# Fitting a nanobody to a mixed polar and nonpolar surface

A helical surface that mixes leucine, isoleucine and tyrosine with acids and bases poses a double problem. A binder must cover the nonpolar atoms while supplying partners for any charges it shields from water. Here the surface belonged to a putative Se/S carrier protein-like domain-containing protein from Peptococcaceae, and the binder was a nanobody.

Target sequence: MPEQYGYIVFPSTHEAIRTEKLLQKHGAVFTIVPTPRSITTSCGISVRFNPSEEKIFKQLLEDYEVQTDGIYLLPKNR

Starting nanobody: QVQLQESGGGLVQAGGSLRLSCAASGTIVSNNPMGWYRQAPGKERELVAGIYRKGFTVYADSVKGRFTISRDNAKNTVYLQMNSLKPEDTAVYYCAVDVVLNRSGADYDTYWGQGTQVTVSS

Predicted complex (target, then binder):
Amino acid sequence: MPEQYGYIVFPSTHEAIRTEKLLQKHGAVFTIVPTPRSITTSCGISVRFNPSEEKIFKQLLEDYEVQTDGIYLLPKNR
Amino acid sequence: QVQLQESGGGLVQAGGSLRLSCAASGTIVSNNPMGWYRQAPGKERELVAGIYRKGFTVYADSVKGRFTISRDNAKNTVYLQMNSLKPEDTAVYYCAVDVVLNRSGADYDTYWGQGTQVTVSS
Repeated sequence: MPEQYGYIVFPSTHEAIRTEKLLQKHGAVFTIVPTPRSITTSCGISVRFNPSEEKIFKQLLEDYEVQTDGIYLLPKNR
Repeated sequence: QVQLQESGGGLVQAGGSLRLSCAASGTIVSNNPMGWYRQAPGKERELVAGIYRKGFTVYADSVKGRFTISRDNAKNTVYLQMNSLKPEDTAVYYCAVDVVLNRSGADYDTYWGQGTQVTVSS
């Protein structure tokens, strides 16, 4: 069974950068990565996170009314 | 105008307990993310515990199982119950609220209390 990463994608780099700062403030564990080619979005950078922690990411996005182009679960690439 | 007033700090022996209170005015504690932060001398301010609008809570690894954040919406107050205190918990503790701005995503202003000293002696 393939392991997965979660990806948060954004409508602009501005939202991505603000979200990075928010996540850092709350001690979330994530990595800034290029948006996977399989995801269509206007912003080429995304937040990659461990799906087991999806609950904390969703709560932060909801509470701070973060605009995203979605959250995707994709198999790890080689 | 958002104002936060902390209370409940003091000197306590290791293993003891304290309860911090943060009374808020100019904002509603259940409508905004809130948290307790601490700053020891020579160190950066760090998040200790946070509580989100729907009551979900987060804790720094160093305090999990010992500290509990809660709120009383009727009193517009957030609490930090600190048990099993250790000397390394010594710091100024600050209450903060992030008031979300209705703009393009992740936009908020943070308001801080003045801080309350917690000193844990061995």

Every structure and outcome below was computationally predicted, and none was tested experimentally. A script made each mutant from the baseline, the best design up to that point. Numbering runs sequentially along each chain, without an antibody scheme.

The starting binder used its framework and all three variable loops (CDRs). CDR2 lay along the target's helical stretch from Lys55 to Asp63, CDR1 met target Asp63 and Tyr64, and CDR3 reached target Arg18, Leu22, Lys25 and Tyr64.

## 1. Y52I

Tyr52 in CDR2 rested against target His26, Gln59, Leu60 and Asp63. Y52I made predicted binding weaker. The mutant could not be placed reliably, perhaps because isoleucine, which branches next to the backbone, had an unsuitable shape.

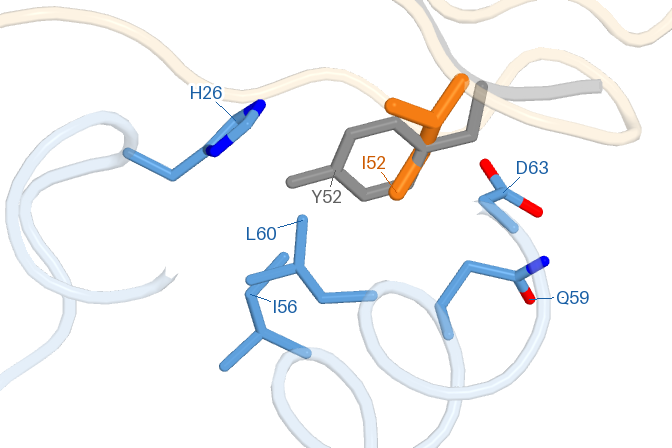
Y52I is shown with the old side chain gray, the new one orange, and target residues including His26, Gln59 and Leu60 blue. The close-ups each come from a single predicted structure, whose polar contacts are dashed; the description keeps to bonds found in a majority of the models.

## 2. R53Y + A106D

Arg53 in CDR2 formed salt bridges with target Asp63 and Glu65, while Ala106 in CDR3 touched target Arg18. Carrying both edits, the binder formed a weaker predicted interaction than the baseline. No dependable pose emerged. Losing the salt bridges may have mattered, but neither edit was isolated.

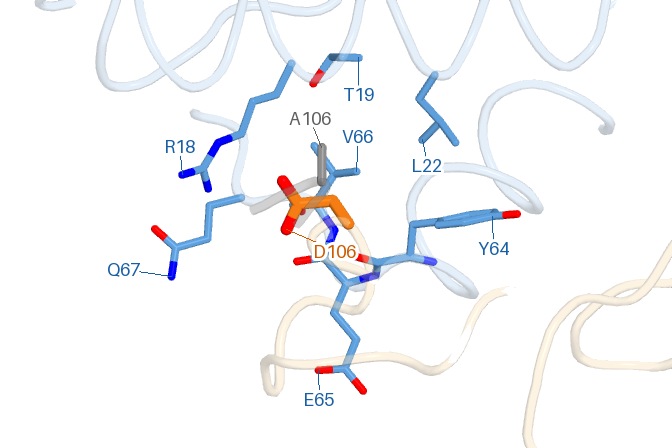
A106D is overlaid on the baseline's pose near target Arg18, Leu22 and Tyr64.

## 3. R103Y + S104K + G105T

In CDR3, Arg103 grazed target Gln67, Ser104 grazed target Glu15, Arg18 and Gln67, and the Gly105 backbone hydrogen-bonded to target Arg18. Given these edits, predicted binding dropped. The placement was too uncertain for contacts to explain why.

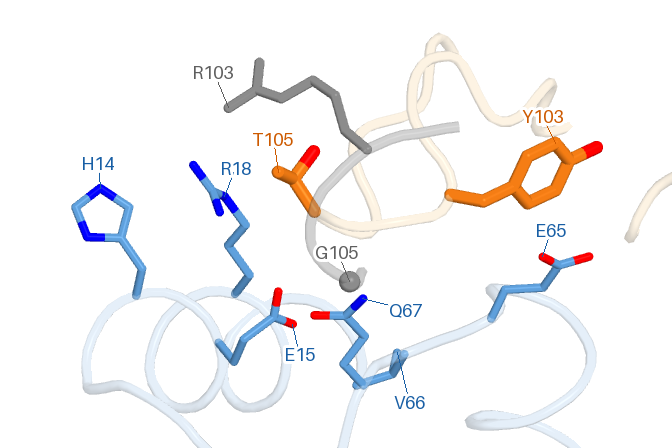
G105T and R103Y appear with target Glu15, Arg18 and Gln67.

## 4. R53L + V100P

Binder Arg53 paired with target Asp63 and Glu65, and Val100 in CDR3 leaned on target Tyr64. The edits made modelled binding weaker, with no clear pose. Leucine cannot form salt bridges and proline restricts the backbone, so either could have been responsible.

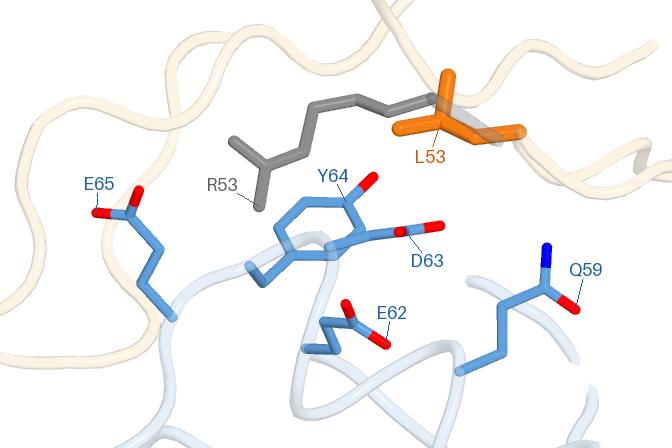
R53L appears with target Glu62, Asp63 and Glu65.

## 5. G105N

Binder Gly105 reached target Arg18 through a backbone hydrogen bond. Carrying G105N, the binder formed a predicted interaction that roughly matched the baseline's, and the edit was not kept. The bond persisted, presumably because it needed no particular side chain.

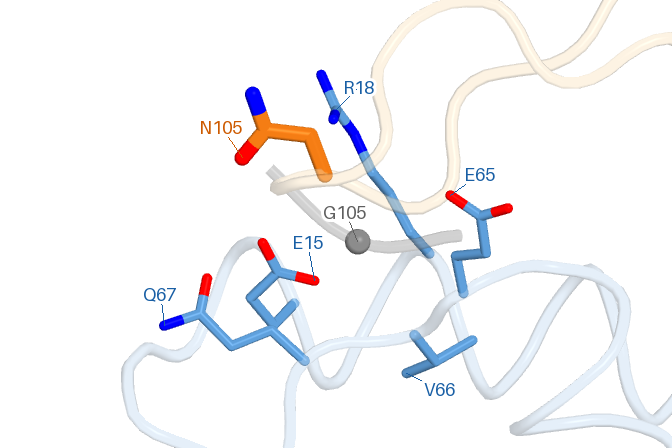
G105N appears with target Glu15, Arg18 and Gln67.

## 6. F56A + N102R + S104E

Phe56 in CDR2 covered target Lys55, Ile56 and Gln59. In CDR3, Asn102 brushed target Glu65, and Ser104 brushed target Glu15, Arg18 and Gln67. Given these edits, predicted binding rose, and this mutant became the baseline.

Binder Ala56 touched target Gln59 and hydrogen-bonded to it through the backbone. Binder Glu104 remained peripheral, binder Arg102 sat near the like charge of target Arg18, and binder Arg53 lost its bonds to target Glu65 and the Asp63 backbone. Alanine may have let CDR2 settle closer, but the gain could not be assigned to one edit.

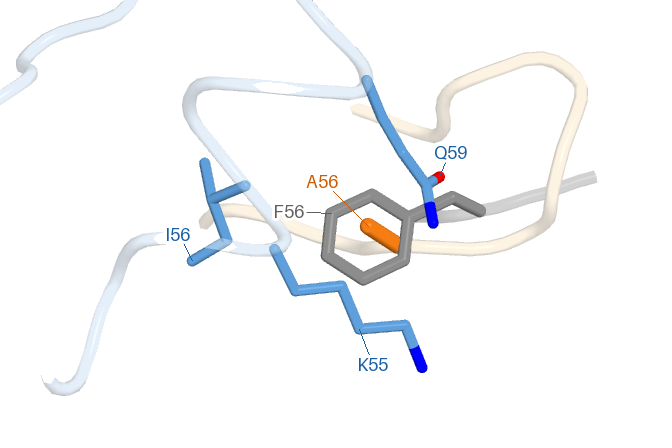
F56A appears with target Lys55, Ile56 and Gln59.

## 7. Y52L + D109Y

Binder Tyr52 still touched target His26, Gln59, Leu60 and Asp63, whereas Asp109 in CDR3 had no steady partner. The edits made predicted binding essentially no different, so the baseline stood. Binder Leu52 reached only target Gln59 and Leu60, and Tyr109 found no lasting contact. Either both edits were neutral or their effects cancelled.

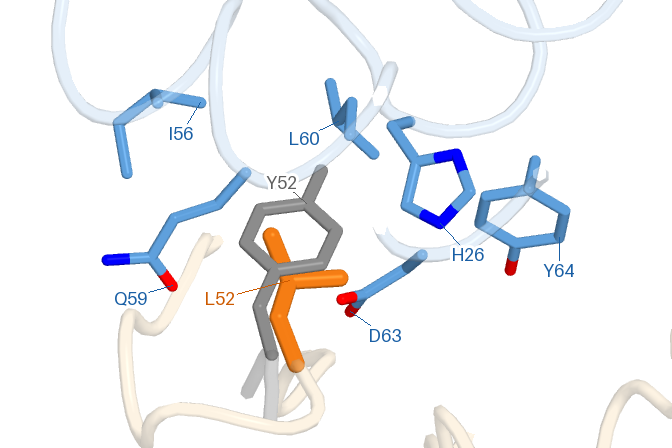
Y52L appears with target His26, Gln59, Leu60 and Asp63.

## 8. Y52L

This edit alone replaced the binder's ring against target His26, Gln59, Leu60 and Asp63. Carrying Y52L, the binder formed a stronger predicted interaction and became the baseline.

Leu52 again touched target Gln59 and Leu60, while binder Tyr108 lost target Leu22 and binder Thr110 lost its hydrogen bond to target Lys25. These losses did not explain the gain, although shedding a hydroxyl may have made burial cheaper. Comparison with mutant 7 suggested that D109Y had offset the benefit.

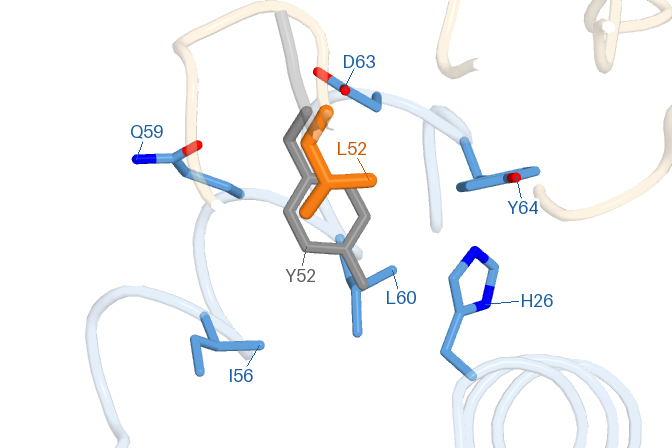
Y52L is drawn among target His26, Gln59, Leu60 and Tyr64.

## 9. L52H + K54H + G105H

In CDR2, Leu52 touched target Gln59 and Leu60, and Lys54 formed a salt bridge with target Glu62. Binder Gly105 now only skimmed target Glu15 and Arg18. Given the three histidines, predicted binding dropped sharply, and the pose was unresolved. Being polar and mostly uncharged, histidine may have replaced both leucine and lysine poorly.

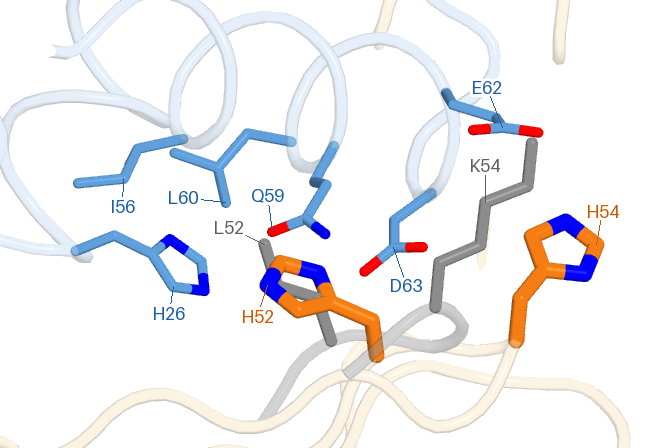
L52H and K54H appear with target Gln59, Leu60 and Glu62.

## 10. R53Y + D98A + R102K

Binder Arg53, Asp98 and Arg102 formed salt bridges with target Asp63, Lys25 and Glu65, respectively. Asp98, in CDR3, also hydrogen-bonded to target Tyr64. The edits made predicted binding far weaker. The binder shifted, putting Tyr53 on target Gly27 and Ala98 on target Glu53, with Lys102 unengaged. Losing several charge pairs probably undermined the earlier orientation.

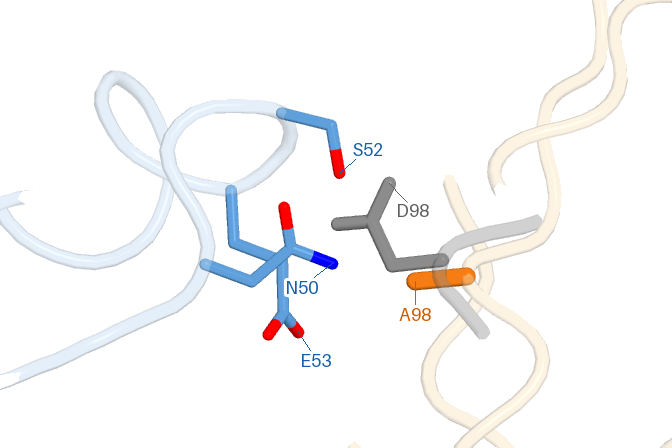
D98A appears near target Asn50, Ser52 and Glu53, with the baseline overlaid on the mutant's pose.

## 11. P33G + G55R + R103H

Pro33 in CDR1 sat against target Asp63 and Tyr64, Gly55 in CDR2 grazed target Gln59, and binder Arg103 had no steady contact. Carrying these edits, the binder formed a far weaker predicted interaction than the baseline. No reliable pose was found, leaving a loosened CDR1 or a crowded CDR2 as possible causes.

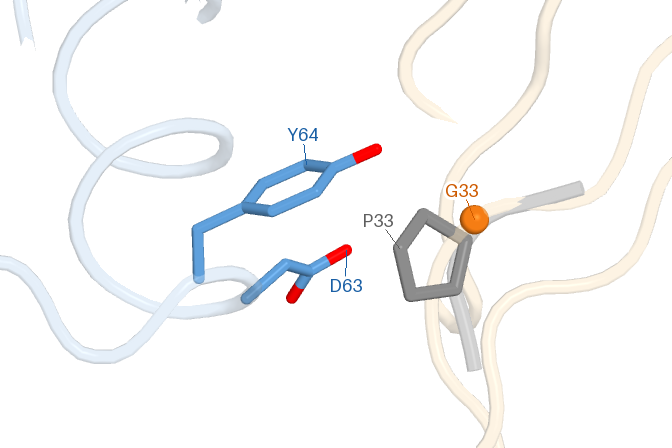
P33G is overlaid on the baseline's pose beside target Asp63 and Tyr64.

## 12. D98W

Binder Asp98 engaged both the charge of target Lys25 and the side chain of target Tyr64. Given D98W, predicted binding dropped steeply. The binder could not be positioned with confidence. This single edit suggested that the site needed the carboxylate, could not accommodate a large ring, or both.

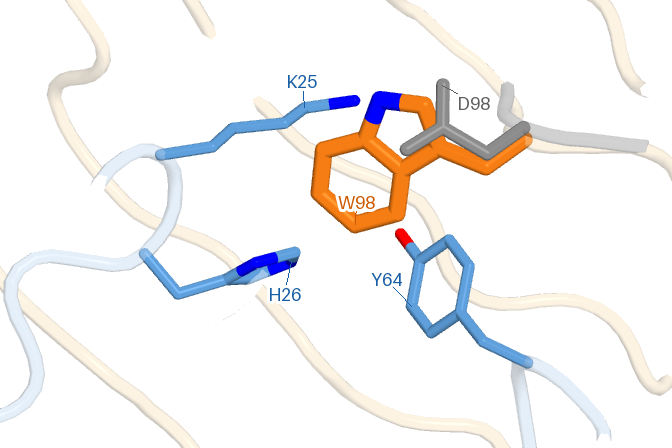
D98W is overlaid on the baseline's pose near target Lys25, His26 and Tyr64.

## 13. R102P + A106G

Binder Arg102 paired with target Glu65, and binder Ala106 lightly touched target Glu15, Arg18, Tyr64 and Val66. The edits made predicted binding weaker. Pro102 had no stable contact, while Gly106 formed a backbone-to-backbone hydrogen bond with target Tyr64. That bond apparently could not make up for the lost salt bridge or altered loop flexibility.

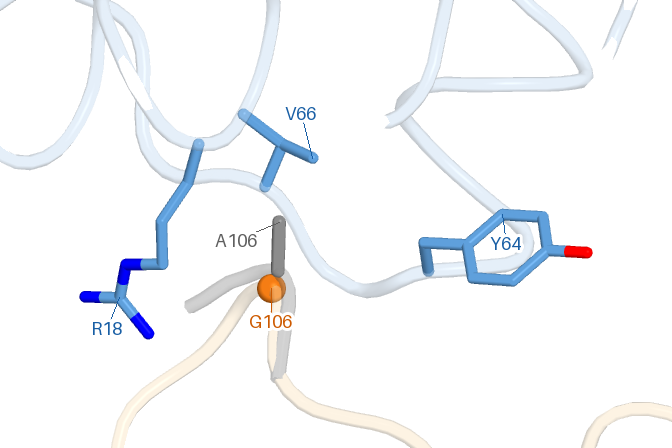
A106G appears with target Arg18, Tyr64 and Val66.

## 14. P33F

The compact ring of binder Pro33 lay against target Asp63 and Tyr64. Carrying P33F, the binder formed a weaker predicted interaction than the baseline. It docked differently, with Phe33 on target Glu53 and Ile56, suggesting that the larger ring did not fit the original space.

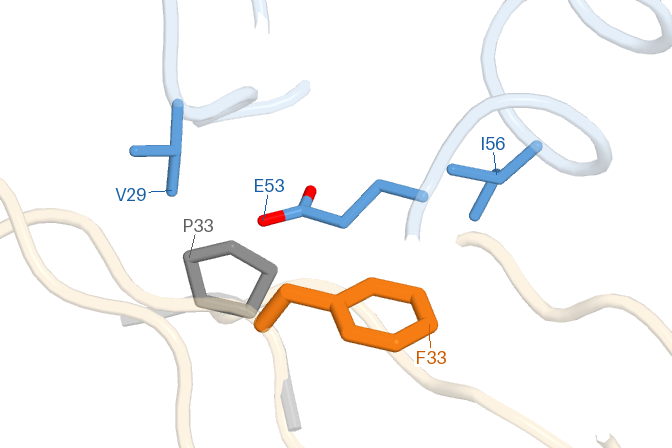
P33F appears near target Val29, Glu53 and Ile56, with the baseline overlaid on the mutant's pose.

## 15. P33I + D98I + R102N

Binder Pro33 and Asp98 both touched target Tyr64, while Asp98 and Arg102 paired with target Lys25 and Glu65. Given these edits, predicted binding dropped greatly. In a different pose, Ile33 met target Val29, Ile98 met target Glu53, and Asn102 had no steady partner. Disturbing the cluster around target Tyr64 was a plausible cause.

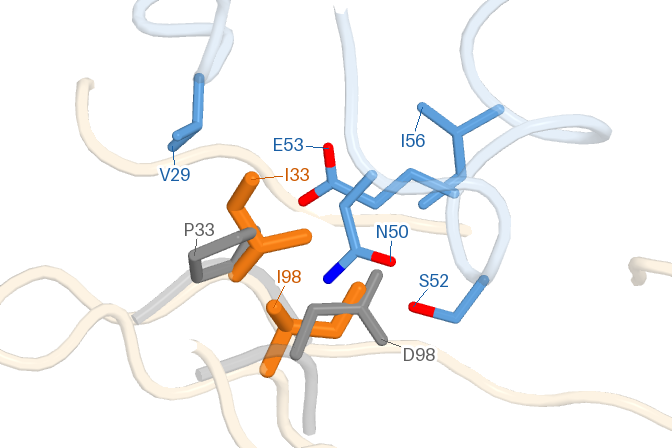
D98I and P33I appear near target Val29 and Glu53, with the baseline overlaid on the mutant's pose.

## 16. L52Y + A56L + E104Q

Binder Leu52 touched target Gln59 and Leu60, and the backbones of binder Ala56 and Glu104 hydrogen-bonded to target Gln59 and Arg18, respectively. The edits made predicted binding far weaker.

Yet Tyr52 regained its wider contacts and hydrogen-bonded to target His26, Leu56 covered target Lys55, Ile56 and Gln59, and Gln104 kept the backbone bond. Added contacts thus did not ensure a better prediction. The restored hydroxyl, the lost backbone bond at position 56 or the removed charge could each have contributed.

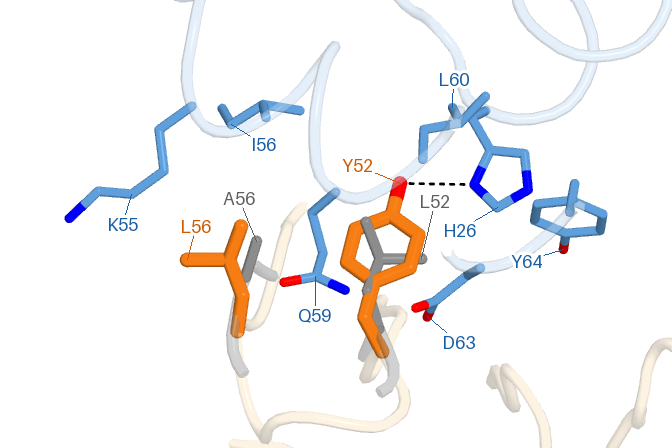
L52Y and A56L appear with target His26, Lys55, Ile56 and Gln59.

## 17. L52F + A106D

Binder Leu52 lay on target Gln59 and Leu60, while binder Ala106 made glancing contacts around target Arg18. Carrying both edits, the binder formed a stronger predicted interaction and became the baseline.

Phe52 extended to target His26 and Asp63, offering tyrosine's coverage without its hydroxyl. Asp106 hydrogen-bonded to target His14 and lay against target Arg18, although binder Asp107 lost its salt bridge to that arginine. Both the nonpolar ring and the acid beside a basic patch plausibly helped, but their shares were unknown.

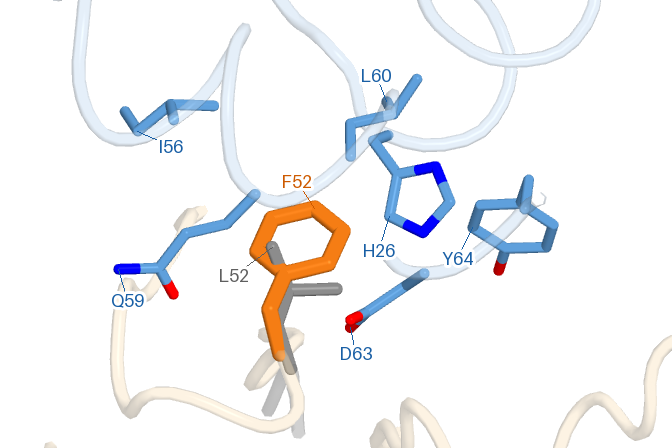
L52F appears with target His26, Gln59, Leu60 and Asp63.

## 18. P33S + T57I

Binder Pro33 still met target Asp63 and Tyr64, and Thr57 in CDR2 just reached target Ile56. Given these edits, predicted binding dropped sharply, with no trustworthy pose. Losing proline's rigidity and fit was the likelier cause, though T57I could not be excluded.

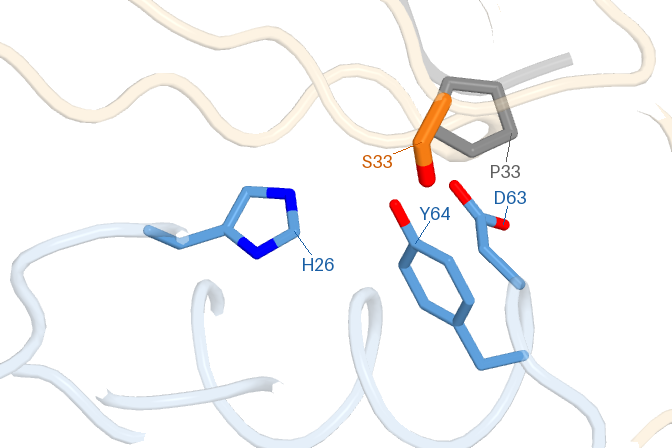
P33S is overlaid on the baseline's pose near target His26, Asp63 and Tyr64.

## 19. P33R

This edit put a long, positive side chain where binder Pro33 touched target Asp63 and Tyr64. P33R made predicted binding far weaker. Arg33 touched target Tyr64 and hydrogen-bonded to target His26 but did not pair with Asp63, and binder Asp106 lost target His14. Replacing the compact proline probably disturbed the fit as far away as CDR3.

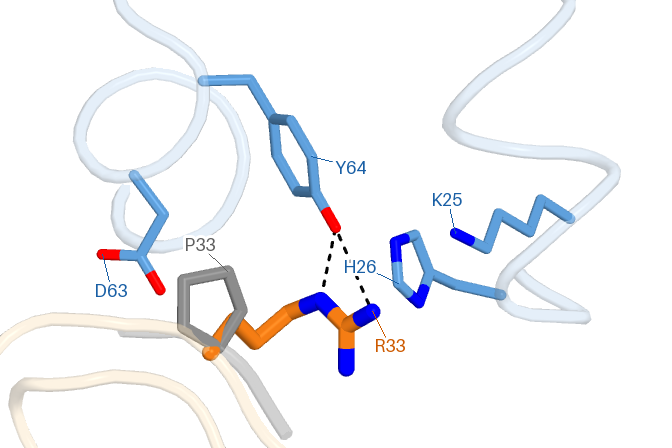
P33R appears with target His26, Asp63 and Tyr64.

## What this target wanted from a binder

The best design was mutant 17, which carried Y52F + F56A + N102R + S104E + A106D relative to the start. It was predicted to bind far more strongly than the starting nanobody, with a confidently modelled interface.

Final sequence: QVQLQESGGGLVQAGGSLRLSCAASGTIVSNNPMGWYRQAPGKERELVAGIFRKGATVYADSVKGRFTISRDNAKNTVYLQMNSLKPEDTAVYYCAVDVVLRREGDDYDTYWGQGTQVTVSS

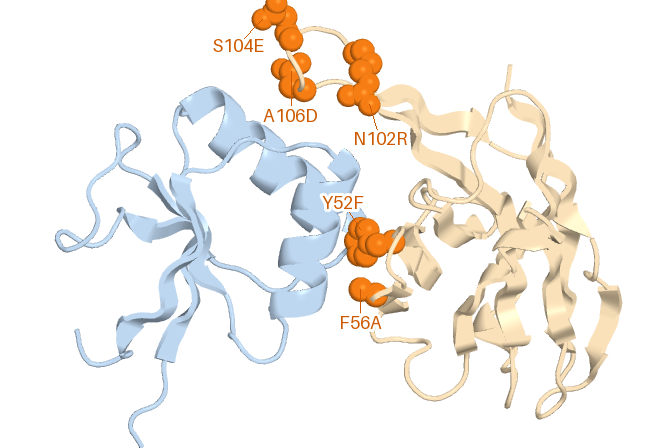
The final complex shows the target in pale blue and the binder in pale orange, with side chains that differ from the start as orange spheres.

The predictions favored a binder built around target Tyr64. Binder Pro33 supplied a compact ring there, binder Val100 and Tyr108 added nonpolar contact, and binder Asp98 provided a small acid that also paired with target Lys25. Single edits supported Pro33 and Asp98 most directly. Positive charges at binder positions 53 and 54 complemented target Asp63 and Glu62, although they were changed only alongside other edits.

At binder position 52, the predictions favored leucine or phenylalanine over target Gln59 and Leu60. With less certainty, they favored a small residue at binder position 56 and an acid at 106, facing target His14 and Arg18. They disfavored isoleucine at binder position 52, every tested replacement of Pro33 or Asp98, and mutants that stripped the positive charges from CDR2.